# Mutating a nanobody against a helix-turn-helix protein

The target is a helix-turn-helix protein from Actinocrispum wychmicini.

Target sequence: MRWWPVSIEAIRWALNAAPIPRDRRDASSLAVVLVGLANHADPDGRNAFPSLARLAQYTRLSERSIRYALRELEKLDLIQGSDPDIVAAYVKRADRRPNGYDLAMHRHDCGQSG

Starting nanobody sequence: QVQLVETGGGLVQAGGSLRLSCAASGNISSMFFLGWYRQAPGKQRELVAAILIGGRIAYADSVQGRFTISRDNAKNAVYLQMNSLTPEDTAVYFCNAISLSASRGGGIYDYWGQGTQVTVSS

A model of the two together, with the target as the first chain:
């Protein structure tokens, strides 16, 4: 299995700059899942395709909670689906192919410090 | 609650080596992120090296091949071996740890040390 280089830029964006509304009850779960995706993004923040089981291992959230968080992150425009042809090039078995996500790393909270 | 204390900084001549240590007051074996940042005078703090949960390791391009991050879970310690140092490596180096909590009041807990000065003379 080929490993992406870890993108320090994606990790830092997810931790410090991504505009997750702080007043949401699920803000911590969204942040945790976003950081988990960033751990698998390529250097430009694209093509993160960890399995739900791997994200559950990292975040200590259930797979159901992770699916919910991914959906909410998409609604917030913090992630979007990757090109499925790129994911297919790296995971040949379609029945084991996770969804791929691109991080919206150019989005920033204008009022966010740090 | 985790406290981090850095040691091993100092003055070194260009081409030399230093080993930074970060002692943690708590268990680091389950941390999502263990890392070293540095801040040079007049610059923003930048990530230098990290160990992520699952064992993945990342380095900034400027230190790749010269620096090695490692940890010792039994001693609750994180290390940064710095070789082939240049004056551009002069900075305060900070240990950072991030834990993730699944509890209802949980989230991302971000811990920082006070920093240790590294000065590389020409």

All structures and binding effects here are computed predictions, so experiments might tell a different story.

## 1. p.Phe33Trp

The starting nanobody, numbered sequentially along its chain, is the first template. Its Phe33, in CDR1, rests against Ile11 on a target helix. Replacing it with tryptophan is predicted to improve binding greatly, and this mutant becomes the template.

Trp33 keeps target Ile11 and also reaches Ile8, so the larger ring probably covers more of this hydrophobic helix face. Elsewhere, binder Phe32 picks up target Ile11, binder Leu100 picks up target Val35, and binder Gly107 gains a backbone hydrogen bond to target Ser28. Binder Ile108 lets go of target Ala31.

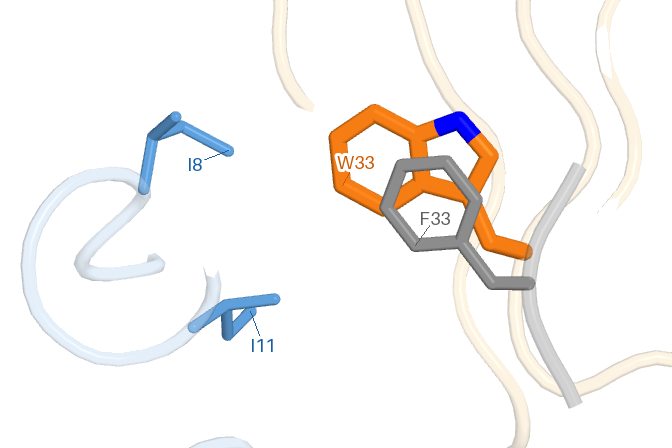
The p.Phe33Trp site, with the old side chain in gray, the new one in orange, and target Ile8 and Ile11 in blue. Each close-up shows one of several predicted models, with close polar atoms joined by dashes; the text follows the consensus of the predictions, so the two can differ.

## 2. p.Ser103Asn/p.Gly106Phe

Ser103 and Gly106, in the binder's CDR3, both make backbone hydrogen bonds to target Ser28. Together, these mutations are predicted to impair binding severely, and neither is kept.

The mutant has no reliable placement on the target, so its contacts cannot be read. Larger side chains may crowd a place where the loop runs close to the target, though this pair alone cannot show which mutation matters.

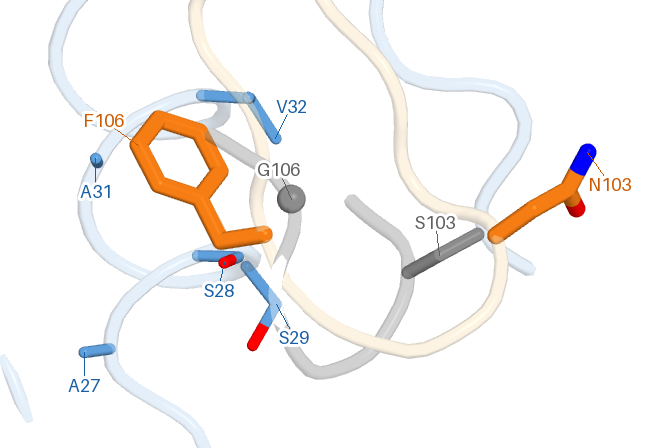
The p.Ser103Asn/p.Gly106Phe mutant laid onto the template's pose, near target Ser28, Ser29, Ala31 and Val32.

## 3. p.Leu100Phe

Binder Leu100, also in CDR3, sits against target Val32 and Val35. Phenylalanine here is predicted to impair binding sharply, so leucine stays.

No trustworthy arrangement of the complex emerges. Since both side chains are hydrophobic, shape is the likely problem: a broad, rigid ring may not fit where a branched leucine nestles against the valines.

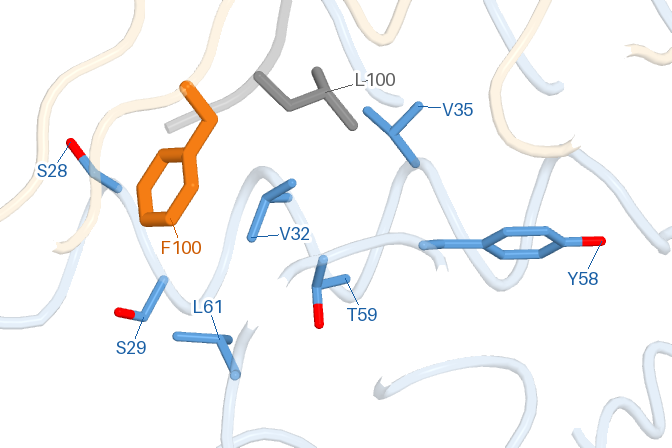
The p.Leu100Phe site among target residues including Val32, Val35, Tyr58 and Leu61.

## 4. p.Arg104Asn/p.Ile108Leu

In the binder's CDR3, Arg104 lies against target Arg25 despite their shared positive charge, and Ile108 touches target Leu15. The double mutant is predicted to impair binding greatly and is set aside.

Its position on the target is uncertain. Removing a like-charge pairing might seem helpful, but the arginine's packing could be worth more than the repulsion costs, or target Leu15 could prefer isoleucine's branching. The two effects cannot be separated here.

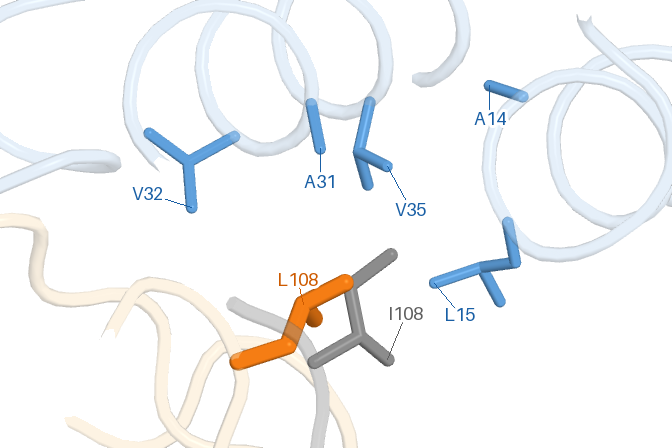
The p.Ile108Leu mutation with target Ala14, Leu15, Ala31, Val32 and Val35.

## 5. p.Gly105Gln

Binder Gly105 only grazes target Ser28. A glutamine at this CDR3 position is predicted to impair binding, and the template is unchanged.

Gln105 finds no lasting partner on the target. It probably costs the loop some of glycine's freedom to bend while offering nothing in return.

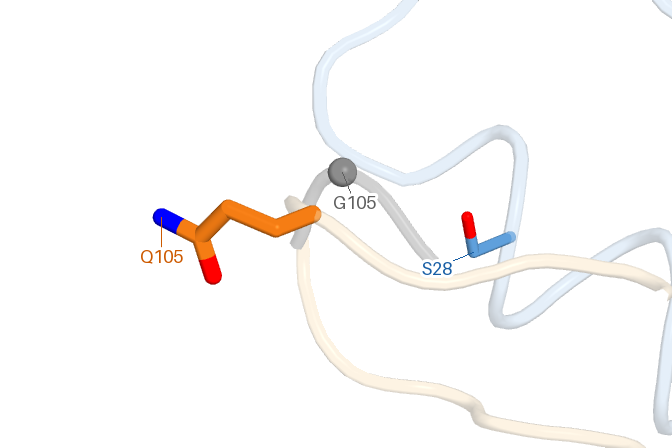
The p.Gly105Gln site beside target Ser28.

## 6. p.Ile53Gly

In CDR2, binder Ile53 leans on target Tyr58 and makes a backbone hydrogen bond to target Asn39. Removing its side chain is predicted to impair binding heavily, so isoleucine is retained.

Gly53 preserves the hydrogen bond but loses the tyrosine contact. Also gone are the contacts of binder Phe32 with target Ile11 and binder Ala58 with target Val6, along with binder Arg56's hydrogen bond to the target's Trp4 backbone. The isoleucine seems both to bury hydrophobic surface and to help seat the surrounding interface.

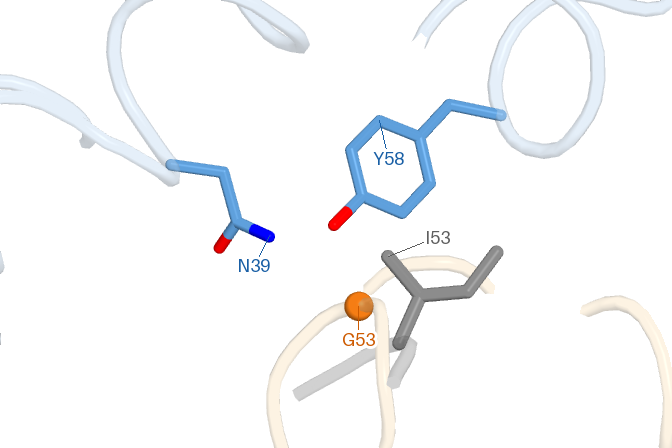
The p.Ile53Gly site with target Asn39 and Tyr58.

## 7. p.Phe32Leu/p.Leu52Asp

Binder Phe32, in CDR1, touches target Ile11, Val35 and Asn39, while binder Leu52, in CDR2, touches target Val6 and Ile11. Changing both is predicted to impair binding severely, and the pair is dropped.

The prediction settles on no dependable complex. Burying a charged aspartate against valine and isoleucine would be costly, and leucine may not span what the phenylalanine ring does. Either or both could be responsible.

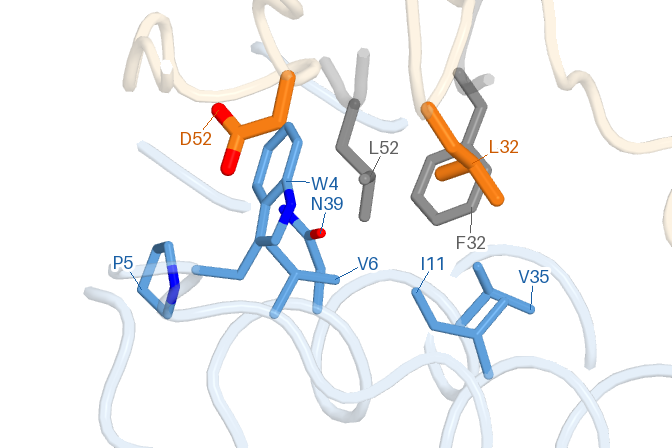
The p.Phe32Leu/p.Leu52Asp sites near target Val6, Ile11, Val35 and Asn39.

## 8. p.Gly107Arg

Binder Gly107, in CDR3, forms a backbone hydrogen bond to target Ser28. Arginine in its place is predicted to impair binding greatly, and the template keeps glycine.

This mutant cannot be placed with any certainty. A long side chain may disturb the loop's close approach, and extra positive charge may be unwelcome in a loop that already passes target Arg25.

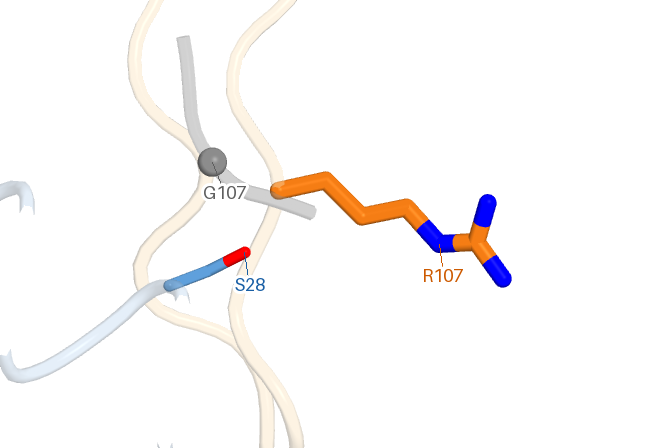
The p.Gly107Arg site with target Ser28.

## 9. p.Gly106Phe

This mutation from mutant 2 now appears alone, again replacing a CDR3 glycine with a backbone hydrogen bond to target Ser28. By itself it is predicted to impair binding sharply, and it is not carried forward.

Again there is no convincing bound arrangement. Phenylalanine is therefore enough to cause a large loss, perhaps because its ring has no room against the target helix. The effect of p.Ser103Asn alone remains unknown.

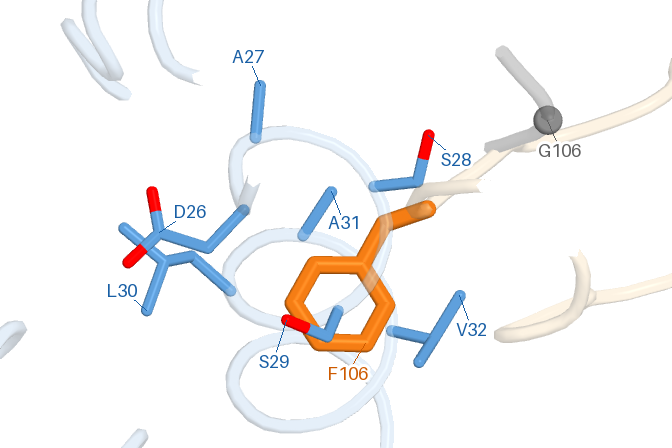
The p.Gly106Phe mutant laid onto the template's pose, alongside target Asp26 through Val32.

## 10. p.Arg56Gly/p.Ile57Val

In the binder's CDR2, Arg56 hydrogen-bonds to the backbone of target Trp4 and Asn39 and lies against target Val6, which binder Ile57 just brushes. Shrinking both residues is predicted to improve binding, making this mutant the new template.

Gly56 only skims target Arg2 and Val6, and Val57 keeps a faint contact with the latter. In CDR3, Arg104's charge is no longer close to target Arg25, and Gly107 loses its hydrogen bond to target Ser28.

These contacts do not readily explain the gain. One possibility is that confining a flexible, charged arginine and stripping away its water costs more than its hydrogen bonds repay, but this pair cannot assign credit to either mutation.

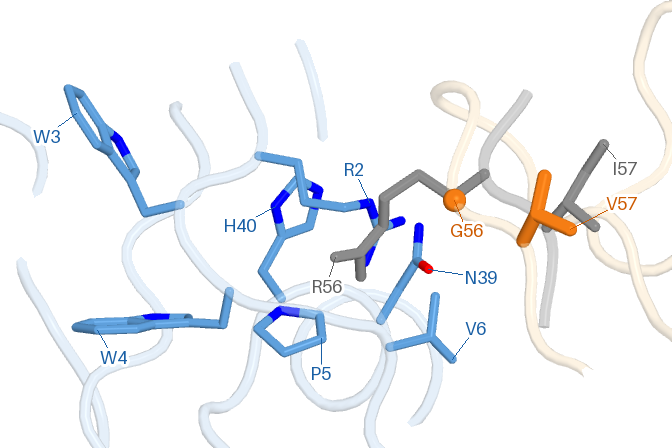
The p.Arg56Gly/p.Ile57Val sites near target Arg2, Trp4, Val6 and Asn39.

## 11. p.Leu100Arg

In the new template, Leu100 of CDR3 still rests on target Val32 and Val35. Swapping in arginine is predicted to impair binding severely, so leucine remains.

No clear binding geometry results. The valines offer nothing to offset a buried charge. Taken with the phenylalanine mutant, this suggests a site suited to a nonpolar side chain of about leucine's size.

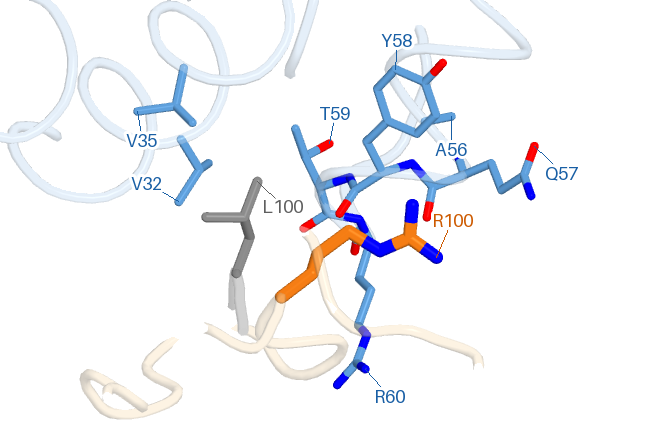
The p.Leu100Arg mutant laid onto the template's pose, near target Val32, Val35, Tyr58 and Arg60.

## 12. p.Gly107Tyr

Binder Gly107 now makes only glancing contact with target Ser28 and Val32. Tyrosine at this CDR3 position is predicted to impair binding and is not adopted.

Tyr107 does settle against target Ser28 and Ala31, so added contact is no guarantee of a gain. With arginine also disfavored here, the loop probably depends on glycine's small size or unusual backbone angles.

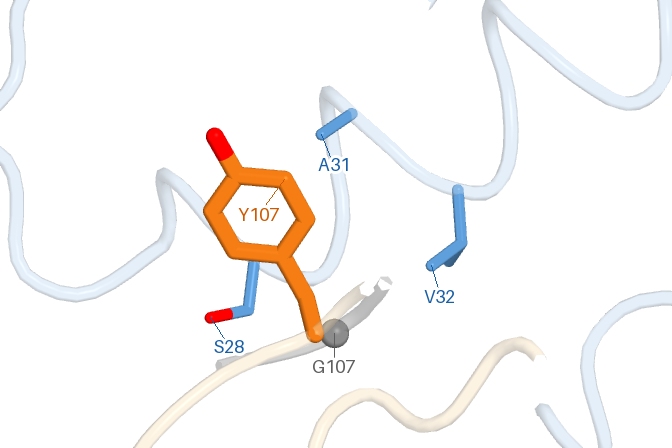
The p.Gly107Tyr site with target Ser28, Ala31 and Val32.

## 13. p.Leu52Val

Back in CDR2, binder Leu52 contacts target Val6 and Ile11. The shorter valine is predicted to improve binding, and the mutant takes over as the template.

Val52 keeps both partners and adds target Asn39. In CDR3, Gly107 regains its backbone hydrogen bond to target Ser28, and Arg104 returns to lie against target Arg25, like charges notwithstanding. A more compact side chain that is still hydrophobic may let the binder sit more snugly.

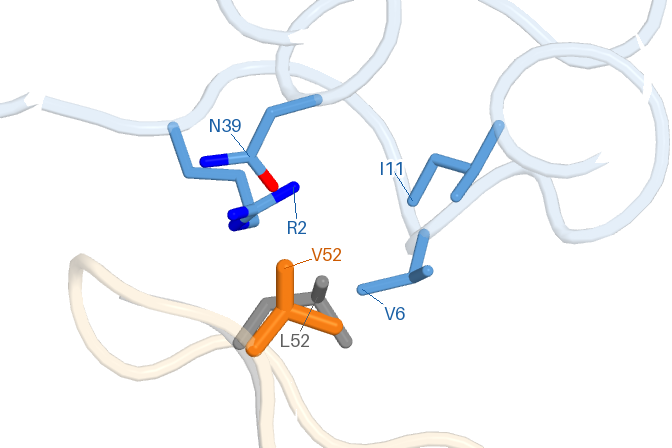
The p.Leu52Val site with target Arg2, Val6, Ile11 and Asn39.

## 14. p.Gly56Arg

This mutation restores the original CDR2 arginine where binder Gly56 lightly touches target Arg2 and Val6. The reversal is predicted to impair binding greatly, so glycine stays.

Arg56 recovers its hydrogen bonds to the backbone of target Trp4 and Asn39 and its packing against target Val6. However, binder Ser103 loses its hydrogen bond to target Ser28, and binder Arg104 leaves target Arg25. Accommodating the arginine may shift the binder at CDR3's expense. Because Val57 is unchanged, this result isolates position 56 and suggests that glycine contributes to the gain in mutant 10.

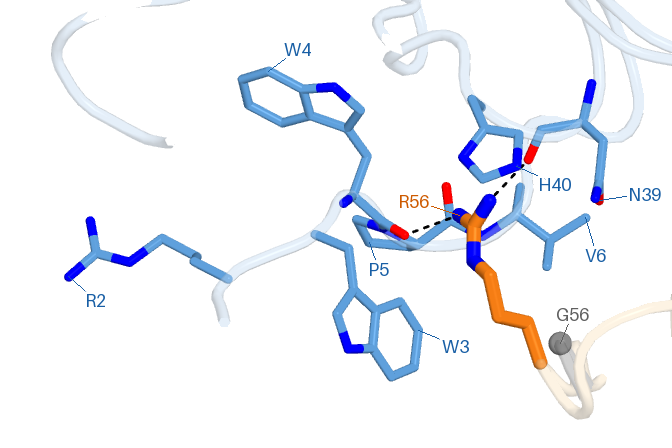
The p.Gly56Arg site near target Arg2, Trp4, Val6 and Asn39.

## 15. p.Ile53Arg/p.Gly56Leu

In CDR2, Ile53 contacts target Tyr58 and has a backbone hydrogen bond to target Asn39, while Gly56 grazes target Arg2 and Val6. This combination is predicted to impair binding heavily, leaving the template as it is.

Binder Arg53 still reaches the tyrosine, but it loses the hydrogen bond and brings positive charge close to target Arg60. Binder Leu56 presses against target Arg2 and Val6. Repulsion at position 53 and bulk at position 56 are both plausible causes.

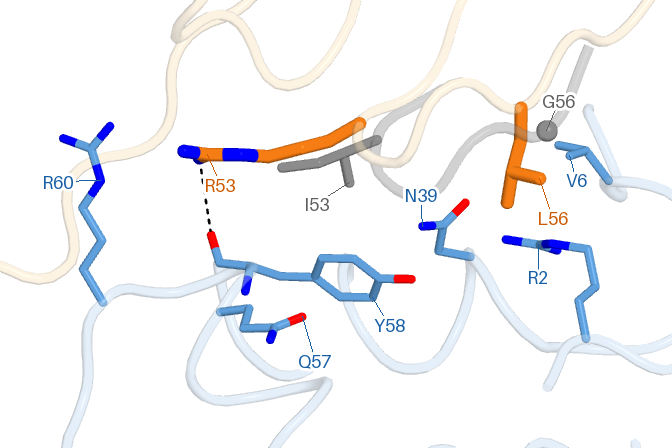
The p.Ile53Arg/p.Gly56Leu sites near target Arg2, Val6, Asn39, Tyr58 and Arg60.

## 16. p.Ala102Lys

Binder Ala102, in CDR3, tucks against target Leu61 and makes a backbone hydrogen bond to target Ser29. Lysine is predicted to impair binding sharply, and alanine is kept.

Lys102 holds no stable contact with the target. Binder Ser103 also loses its hydrogen bond to target Ser28, and binder Arg104 parts from target Arg25. The long, charged side chain probably cannot fit the alanine's niche and pushes this stretch of the loop away.

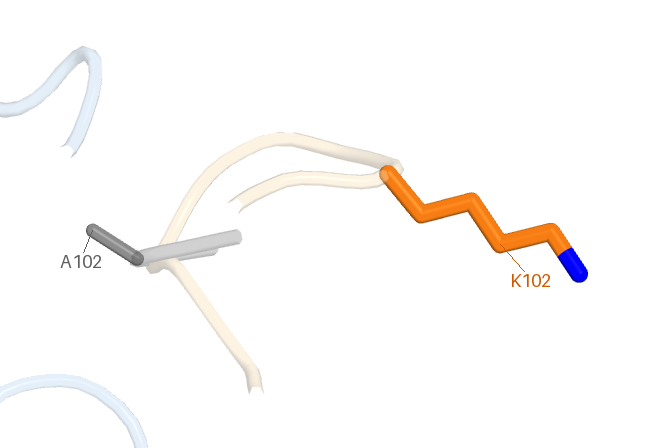
The p.Ala102Lys site with the template laid onto the mutant's pose, where no target residue is near enough to be drawn.

## What this target wants from a binder

The best design is mutant 13, which carries p.Phe33Trp/p.Leu52Val/p.Arg56Gly/p.Ile57Val. Together these mutations are predicted to improve binding greatly over the starting nanobody, and the interface is modelled with confidence.

Final sequence: QVQLVETGGGLVQAGGSLRLSCAASGNISSMFWLGWYRQAPGKQRELVAAIVIGGGVAYADSVQGRFTISRDNAKNAVYLQMNSLTPEDTAVYFCNAISLSASRGGGIYDYWGQGTQVTVSS

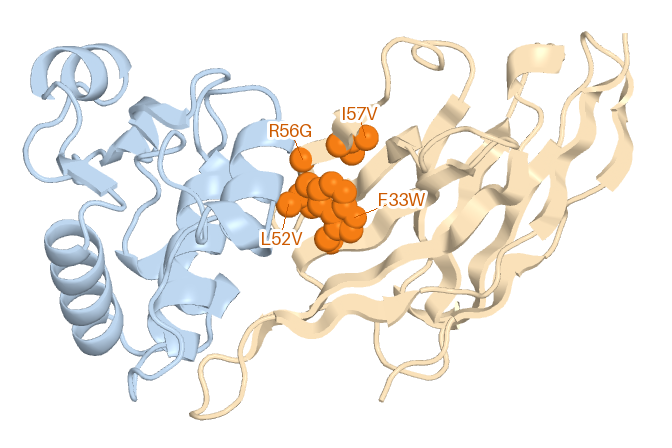
The whole final complex, with the target in pale blue, the binder in pale orange, and side chains that differ from the start as orange spheres.

The predictions favor closely fitted hydrophobic side chains across the target's helices. Binder Trp33 covers target Ile8 and Ile11, with binder Phe32 and a compact Val52 also converging on Ile11. Binder Ile53 supplies packing against target Tyr58, and binder Leu100 suits target Val32 and Val35 far better than phenylalanine or arginine does. The binder's Leu47, Ala58, Ile98 and Ile108 complete this surface, though none is tested alone.

Where the loops pass close to the target, the predictions favor small residues. Glycine is preferred to arginine at binder position 56, even at the cost of hydrogen bonds. In CDR3, Ala102, Ser103 and the glycines at 105 to 107 form a stretch that meets target Ser28 and Ser29 through backbone hydrogen bonds. The changes to avoid are bulk at these close approaches, charge against the hydrophobic patches, and removal of the side chain that rests on target Tyr58.